# Side-chain requirements of a nanobody designed against an HMA domain-containing protein

The nanobody (VHH) covered the β-sheet face of an HMA domain-containing protein, together with an adjoining loop and a short helical segment. This surface carried many lysines, whose side chains combine a charged tip with a nonpolar stem.

Target sequence: MEKAILQLETLSCPSCMQKIEGALKSVNGIDKDSIKVLFNSSKVKINFDSAVTSIEEIQKAIENVGYPVLKAKVKAA

Starting nanobody: QVQLVESGGGLVQAGGSLRLSCAASRSISSDSWWGWYRQAPGKQRELVADIFDDGYIEYADSVKGRFTIARDNAKNTAYLQMNSLKPEDTAVYYCNADSFSLPDGDLWGQGTQVTVSS

Here is the predicted structure of the unmutated complex.
Amino acid sequence: MEKAILQLETLSCPSCMQKIEGALKSVNGIDKDSIKVLFNSSKVKINFDSAVTSIEEIQKAIENVGYPVLKAKVKAA
Amino acid sequence: QVQLVESGGGLVQAGGSLRLSCAASRSISSDSWWGWYRQAPGKQRELVADIFDDGYIEYADSVKGRFTIARDNAKNTAYLQMNSLKPEDTAVYYCNADSFSLPDGDLWGQGTQVTVSS
């Protein structure tokens, strides 16, 4: 499992959190219980299996629902 | 439990300067991520500046060229130098810190008021 922290553009509404969480839950290889969307800092925290998915796929999933990712950091667990 | 404490806010005239400080009660980690956010009445909390463990720095367009973020890892402190202040910079300024050792959230200070009078 690897850990990711993604900085998004400022989130403008609370419903954005559920859209982002829902998009991430549909990605294979995500630890669904690890998903944290931090509204006030506009960040996403997530654990994933790098053998199944990638930081690029995670970033794409968030951007596909309309939330640009400014920077992502990844660390091995 | 790590706590963040902001200082350096206050009332200042337009064109003036303030330096905000944010001290952590203990070391976070070498891969920490520091940020300054602000929230004006009736508006969303917005990113002002952040500084990453690799030295990458990001500024909001509205403050670029006027504000400078810095960090001092030995003191567990982040700074925001605010120059050429404008009335629209009036807000509560919040320090934020994060790292991979904080899986369930990030750290926030209590906020410090900055008021820029015309």

All structures, and every gain, loss or absence of effect described here, were computed rather than measured. Residues were numbered sequentially along each chain, without an antibody scheme. Each candidate was made by editing the running best, initially the starting nanobody.

1. S99N changed a CDR3 serine that only grazed the target's Ile5 and Lys45. The edit was predicted to be neutral and was not kept. Asn99 made no lasting contact, suggesting that this side chain contributed little.

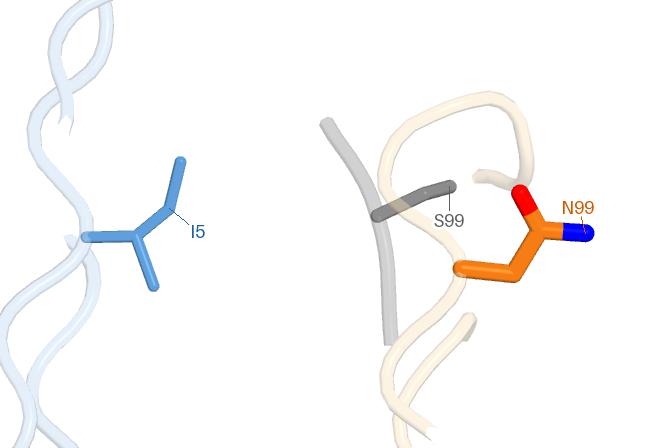
S99N is shown beside target Ile5, with the old side chain gray, the new one orange and the target blue. Here and below, any dashes link polar atoms that lie close in one sampled model; the text goes by what most predictions agree on, which may be fewer bonds.

2. F100G removed a CDR3 ring that lay against the target's Lys3, Ala4, Ile5, Lys73, Val74 and Lys75. Predicted affinity fell sharply. The candidate could not be placed reliably on the target, probably because glycine left this patch of backbone and nonpolar carbon uncovered.

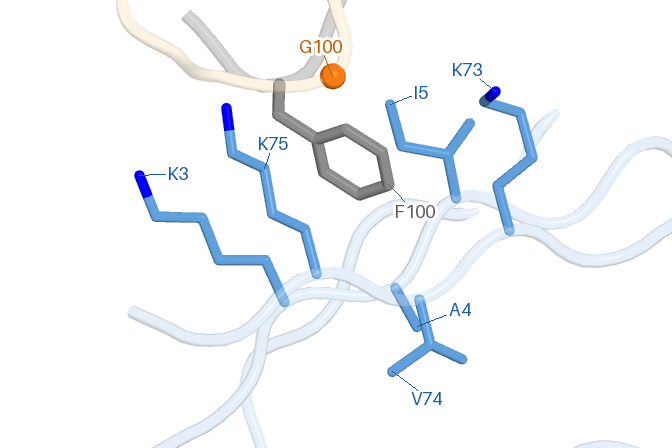
F100G is overlaid on the earlier pose, among target Lys3 to Ile5 and Lys73 to Lys75.

3. F100M offered the same patch a flexible, sulfur-containing chain in place of the ring. The candidate came out level in the prediction, and Phe100 stayed. Met100 retained every partner except target Lys73, so a long nonpolar chain could apparently stand in for the ring.

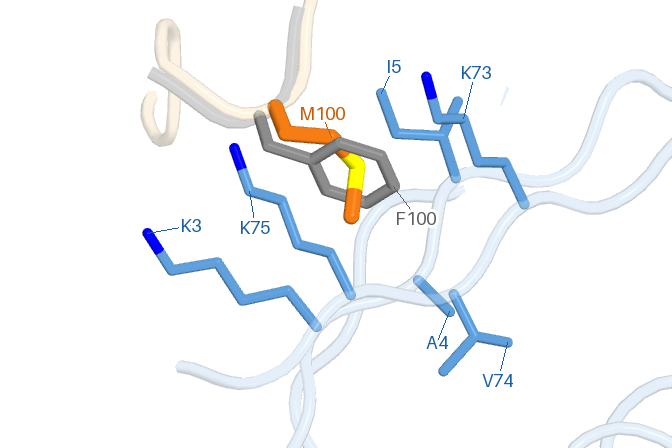
F100M is shown with target Lys3 to Ile5 and Lys73 to Lys75.

4. F100R+G105A replaced that ring and a CDR3 glycine that made a backbone hydrogen bond to target Lys45. The pair was predicted to be strongly deleterious, and no dependable pose emerged. Arginine may have been repelled by the surrounding lysines, although its effect could not be separated from that of the alanine.

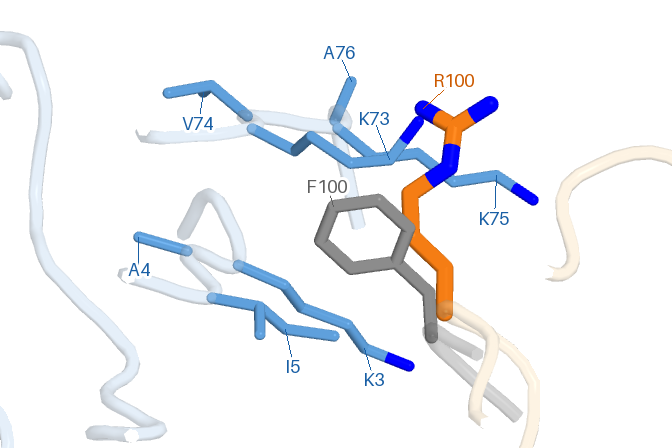
F100R is overlaid on the earlier pose, near target Lys3 to Ile5 and Lys73 to Ala76.

5. E58D shortened a CDR2 glutamate that lightly brushed target Leu70. Predicted affinity rose, and the candidate became the running best. Asp58 formed a salt bridge with target Lys71, while binder Asp104 gained contact with target Lys36. Since the charge was unchanged, the shorter side chain presumably fitted this spot better.

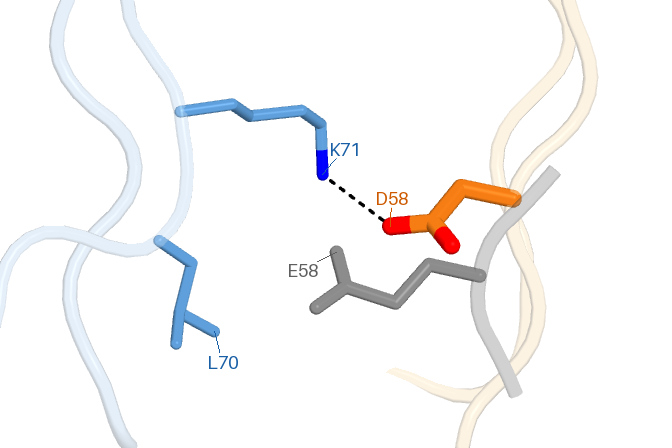
E58D is shown beside target Leu70 and Lys71.

6. F100I+D104P replaced the ring over the target's Ile5 patch and the CDR3 aspartate that formed a salt bridge with target Lys36. The candidate came out behind in the prediction. Ile100 reached target Lys45 but lost Ala4, Lys73 and Val74, and Pro104 found no stable partner. Either the poorer coverage or the missing charge pair could have been responsible.

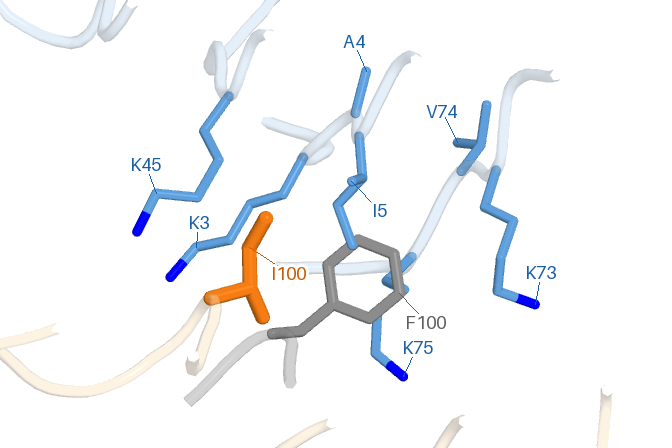
F100I is shown with target Lys3 to Ile5, Lys45 and Lys73 to Lys75.

7. I28L+L102F changed a CDR1 residue without persistent target contact and a CDR3 residue that made a backbone hydrogen bond to target Lys45. Together the edits were expected to help, and both entered the running best. Leu28 still had no steady partner and Phe102 kept the same bond, so the contacts did not explain the gain.

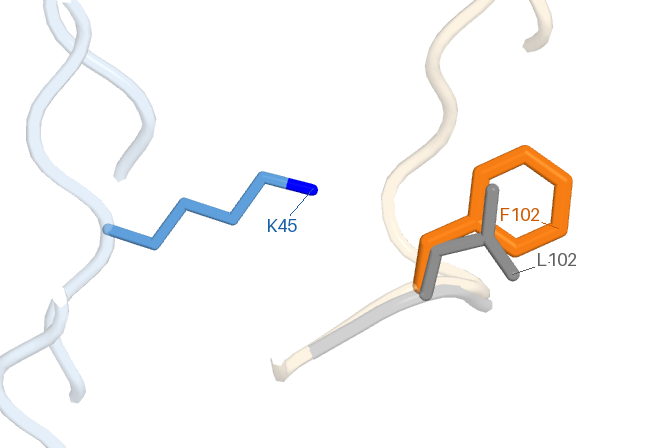
L102F is shown beside target Lys45.

8. F52W enlarged a CDR2 ring that rested on the target's Lys71 and Lys73. Predicted affinity fell steeply. Trp52 touched both lysines, and binder Tyr56 also met Lys71. The larger ring may have fitted awkwardly, but the contacts themselves revealed no cause.

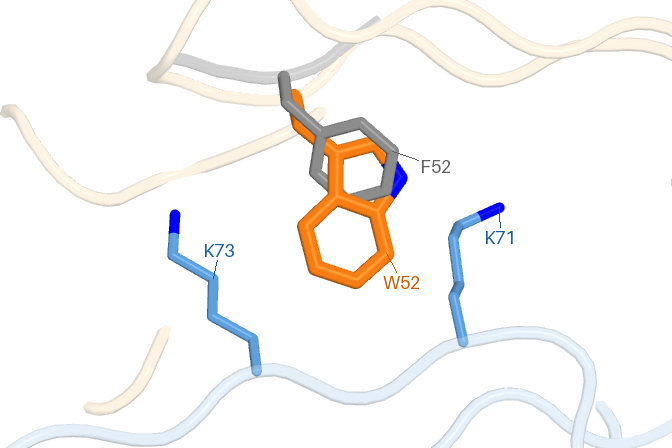
F52W is shown with target Lys71 and Lys73.

9. P103G replaced a CDR3 proline in marginal contact with the target's Lys36 and Lys45. The edit was predicted to be deleterious. Gly103 held no contact, and the interface shifted elsewhere, losing the salt bridge from binder Asp31 to target Lys75. Proline restricts the backbone and may have held the loop in a useful shape.

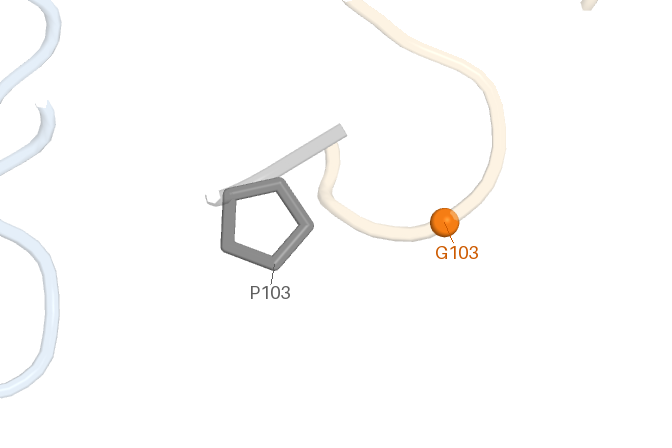
P103G is shown with the old binder overlaid on the new pose and no target residue near enough to draw.

10. D50Q+F100D replaced a CDR2 aspartate paired with target Lys71 and the ring covering the Ile5 patch. This combination was expected to hurt. Gln50 hydrogen-bonded to target Gln7, while Asp100 kept only Lys75, now through a salt bridge. The new polar contacts seemingly did not repay the lost packing and charge pair, though neither edit was isolated.

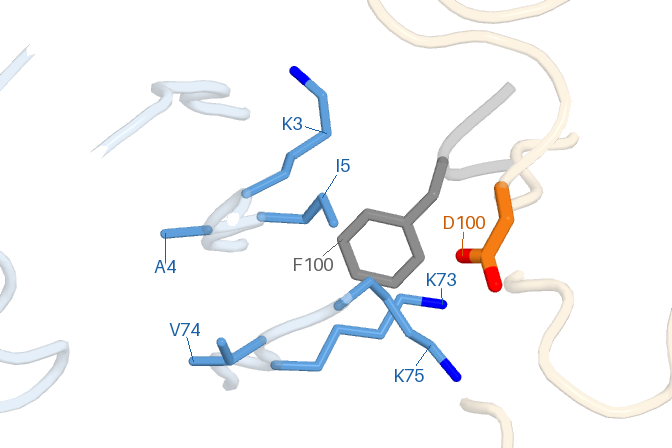
F100D is shown among target Lys3 to Ile5 and Lys73 to Lys75.

11. D58L exchanged the other aspartate paired with target Lys71 for a nonpolar residue of similar shape. Predicted affinity was essentially unchanged, and Asp58 was retained. Leu58 settled against target Leu70, and binder Asp54 paired with Lys71 as Asp50 let go. The Asp58 salt bridge thus appeared replaceable, perhaps because new packing and a nearby acid compensated.

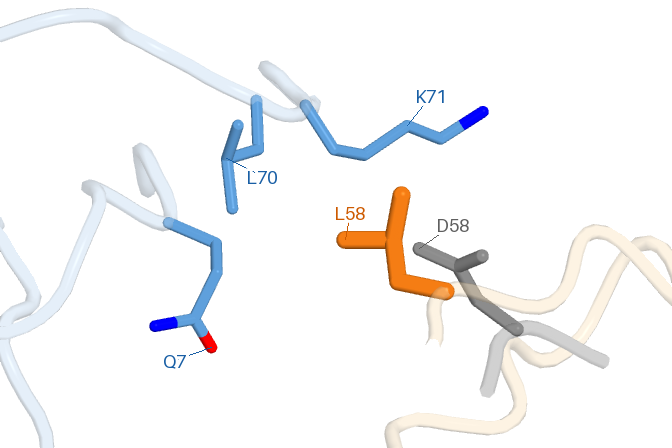
D58L is shown with target Gln7, Leu70 and Lys71.

12. F102L restored the original leucine at the position with a backbone hydrogen bond to target Lys45. The reversal was predicted to be neutral, and Phe102 stayed. The bond persisted, as suits an interaction that needs no particular side chain. This hinted that Leu28 mattered in the seventh candidate, although no contact showed how.

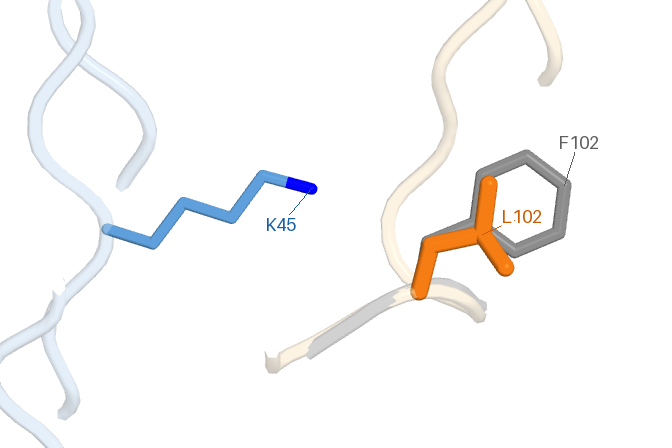
F102L is shown next to target Lys45.

13. F100S put a small polar residue in place of the ring spanning the target's Ile5 patch. The candidate came out far behind in the prediction. Ser100 made a backbone hydrogen bond to target Lys3 but packed only against Lys75, probably leaving too much of the patch bare.

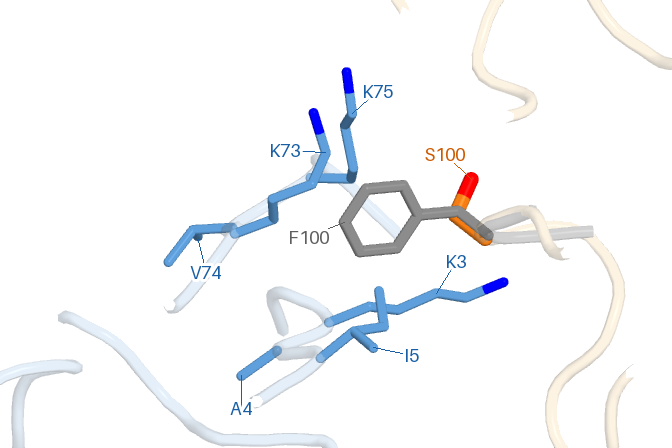
F100S is shown with target Lys3 to Ile5 and Lys73 to Lys75.

14. F100L exchanged the ring on that patch for a branched nonpolar chain. The edit was expected to hurt severely. Leu100 kept every partner but target Val74, while binder Asp50 and Asp58 lost their salt bridges to target Lys71. Nonpolar character alone seemed insufficient, and leucine may have lacked the reach of phenylalanine and methionine.

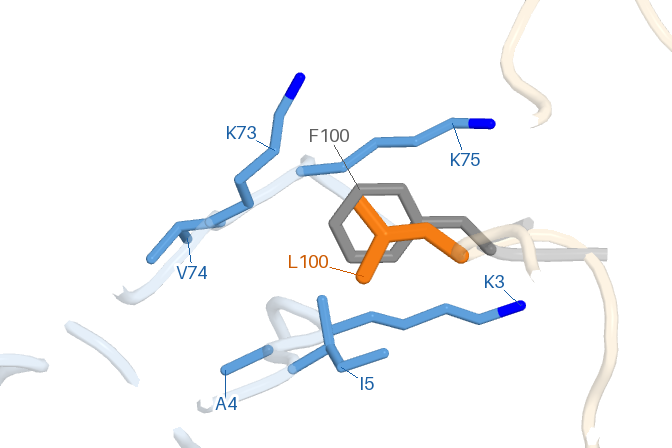
F100L is shown among target Lys3 to Ile5 and Lys73 to Lys75.

15. W33Q+F52Q replaced two aromatic residues: CDR1 Trp33, lying on target Ile5 and Lys73, and Phe52, lying on target Lys71 and Lys73. Predicted affinity held roughly steady, and the running best was unchanged. Gln33 only skimmed target Lys43 and Lys73, whereas Gln52 hydrogen-bonded to Lys73. That bond may have offset some of the lost packing.

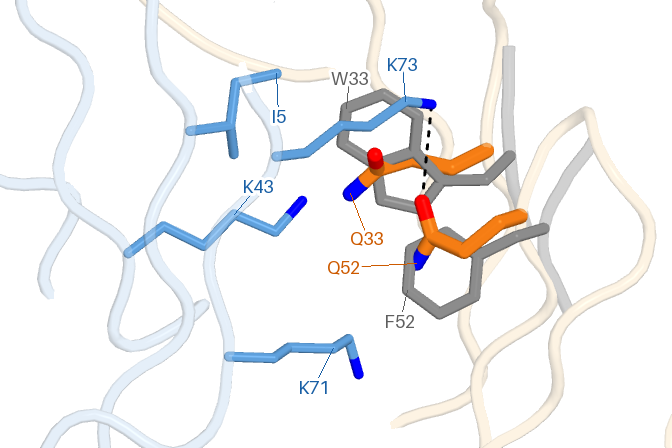
W33Q+F52Q is shown with target Ile5, Lys43, Lys71 and Lys73.

16. D50I substituted a branched nonpolar residue for an aspartate that formed a salt bridge with target Lys71. Predicted affinity fell a long way, and the binding pose was uncertain. The position probably preferred a small polar group, although lost charge and added bulk could not be told apart.

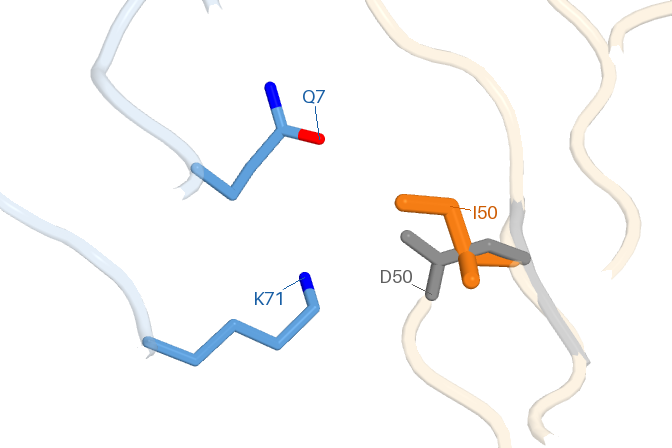
D50I is overlaid on the earlier pose, beside target Gln7 and Lys71.

The best design overall was the seventh candidate, which carried I28L+E58D+L102F and came out far ahead of the starting nanobody in the prediction, with a confidently modelled interface.

Final nanobody: QVQLVESGGGLVQAGGSLRLSCAASRSLSSDSWWGWYRQAPGKQRELVADIFDDGYIDYADSVKGRFTIARDNAKNTAYLQMNSLKPEDTAVYYCNADSFSFPDGDLWGQGTQVTVSS

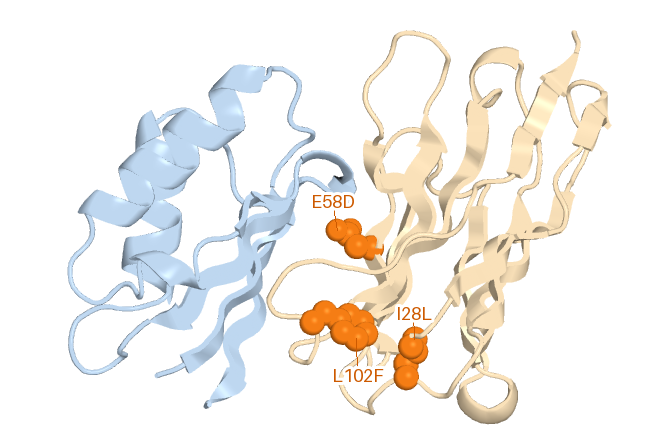
The final complex is shown with the target pale blue, the binder pale orange and the side chains that differ from the start as orange spheres.

The predictions favored a binder that covered the target's Ile5 patch and met its lysines with acids. Binder position 100 called for phenylalanine or methionine, the only residues tried there that were seen to pack against target Val74. Among the binder's acids, Asp50 and Asp58 paired with target Lys71, Asp53 with Lys73, Asp31 with Lys75, and Asp98, Asp104 and Asp106 with the group of Lys36, Lys43 and Lys45. Binder Tyr37 and Trp108 covered the target's helical segment, but these, like most of the acids, were never varied.

Within the binder, the predictions also favored aspartate at 50, aspartate or leucine at 58, proline at 103 and, tentatively, leucine at 28. They tolerated leucine or phenylalanine at 102, and glutamines at 33 and 52 together. They argued against small, branched aliphatic or charged residues at 100 (the last tried only alongside other edits), tryptophan at 52, isoleucine at 50 and glycine at 103.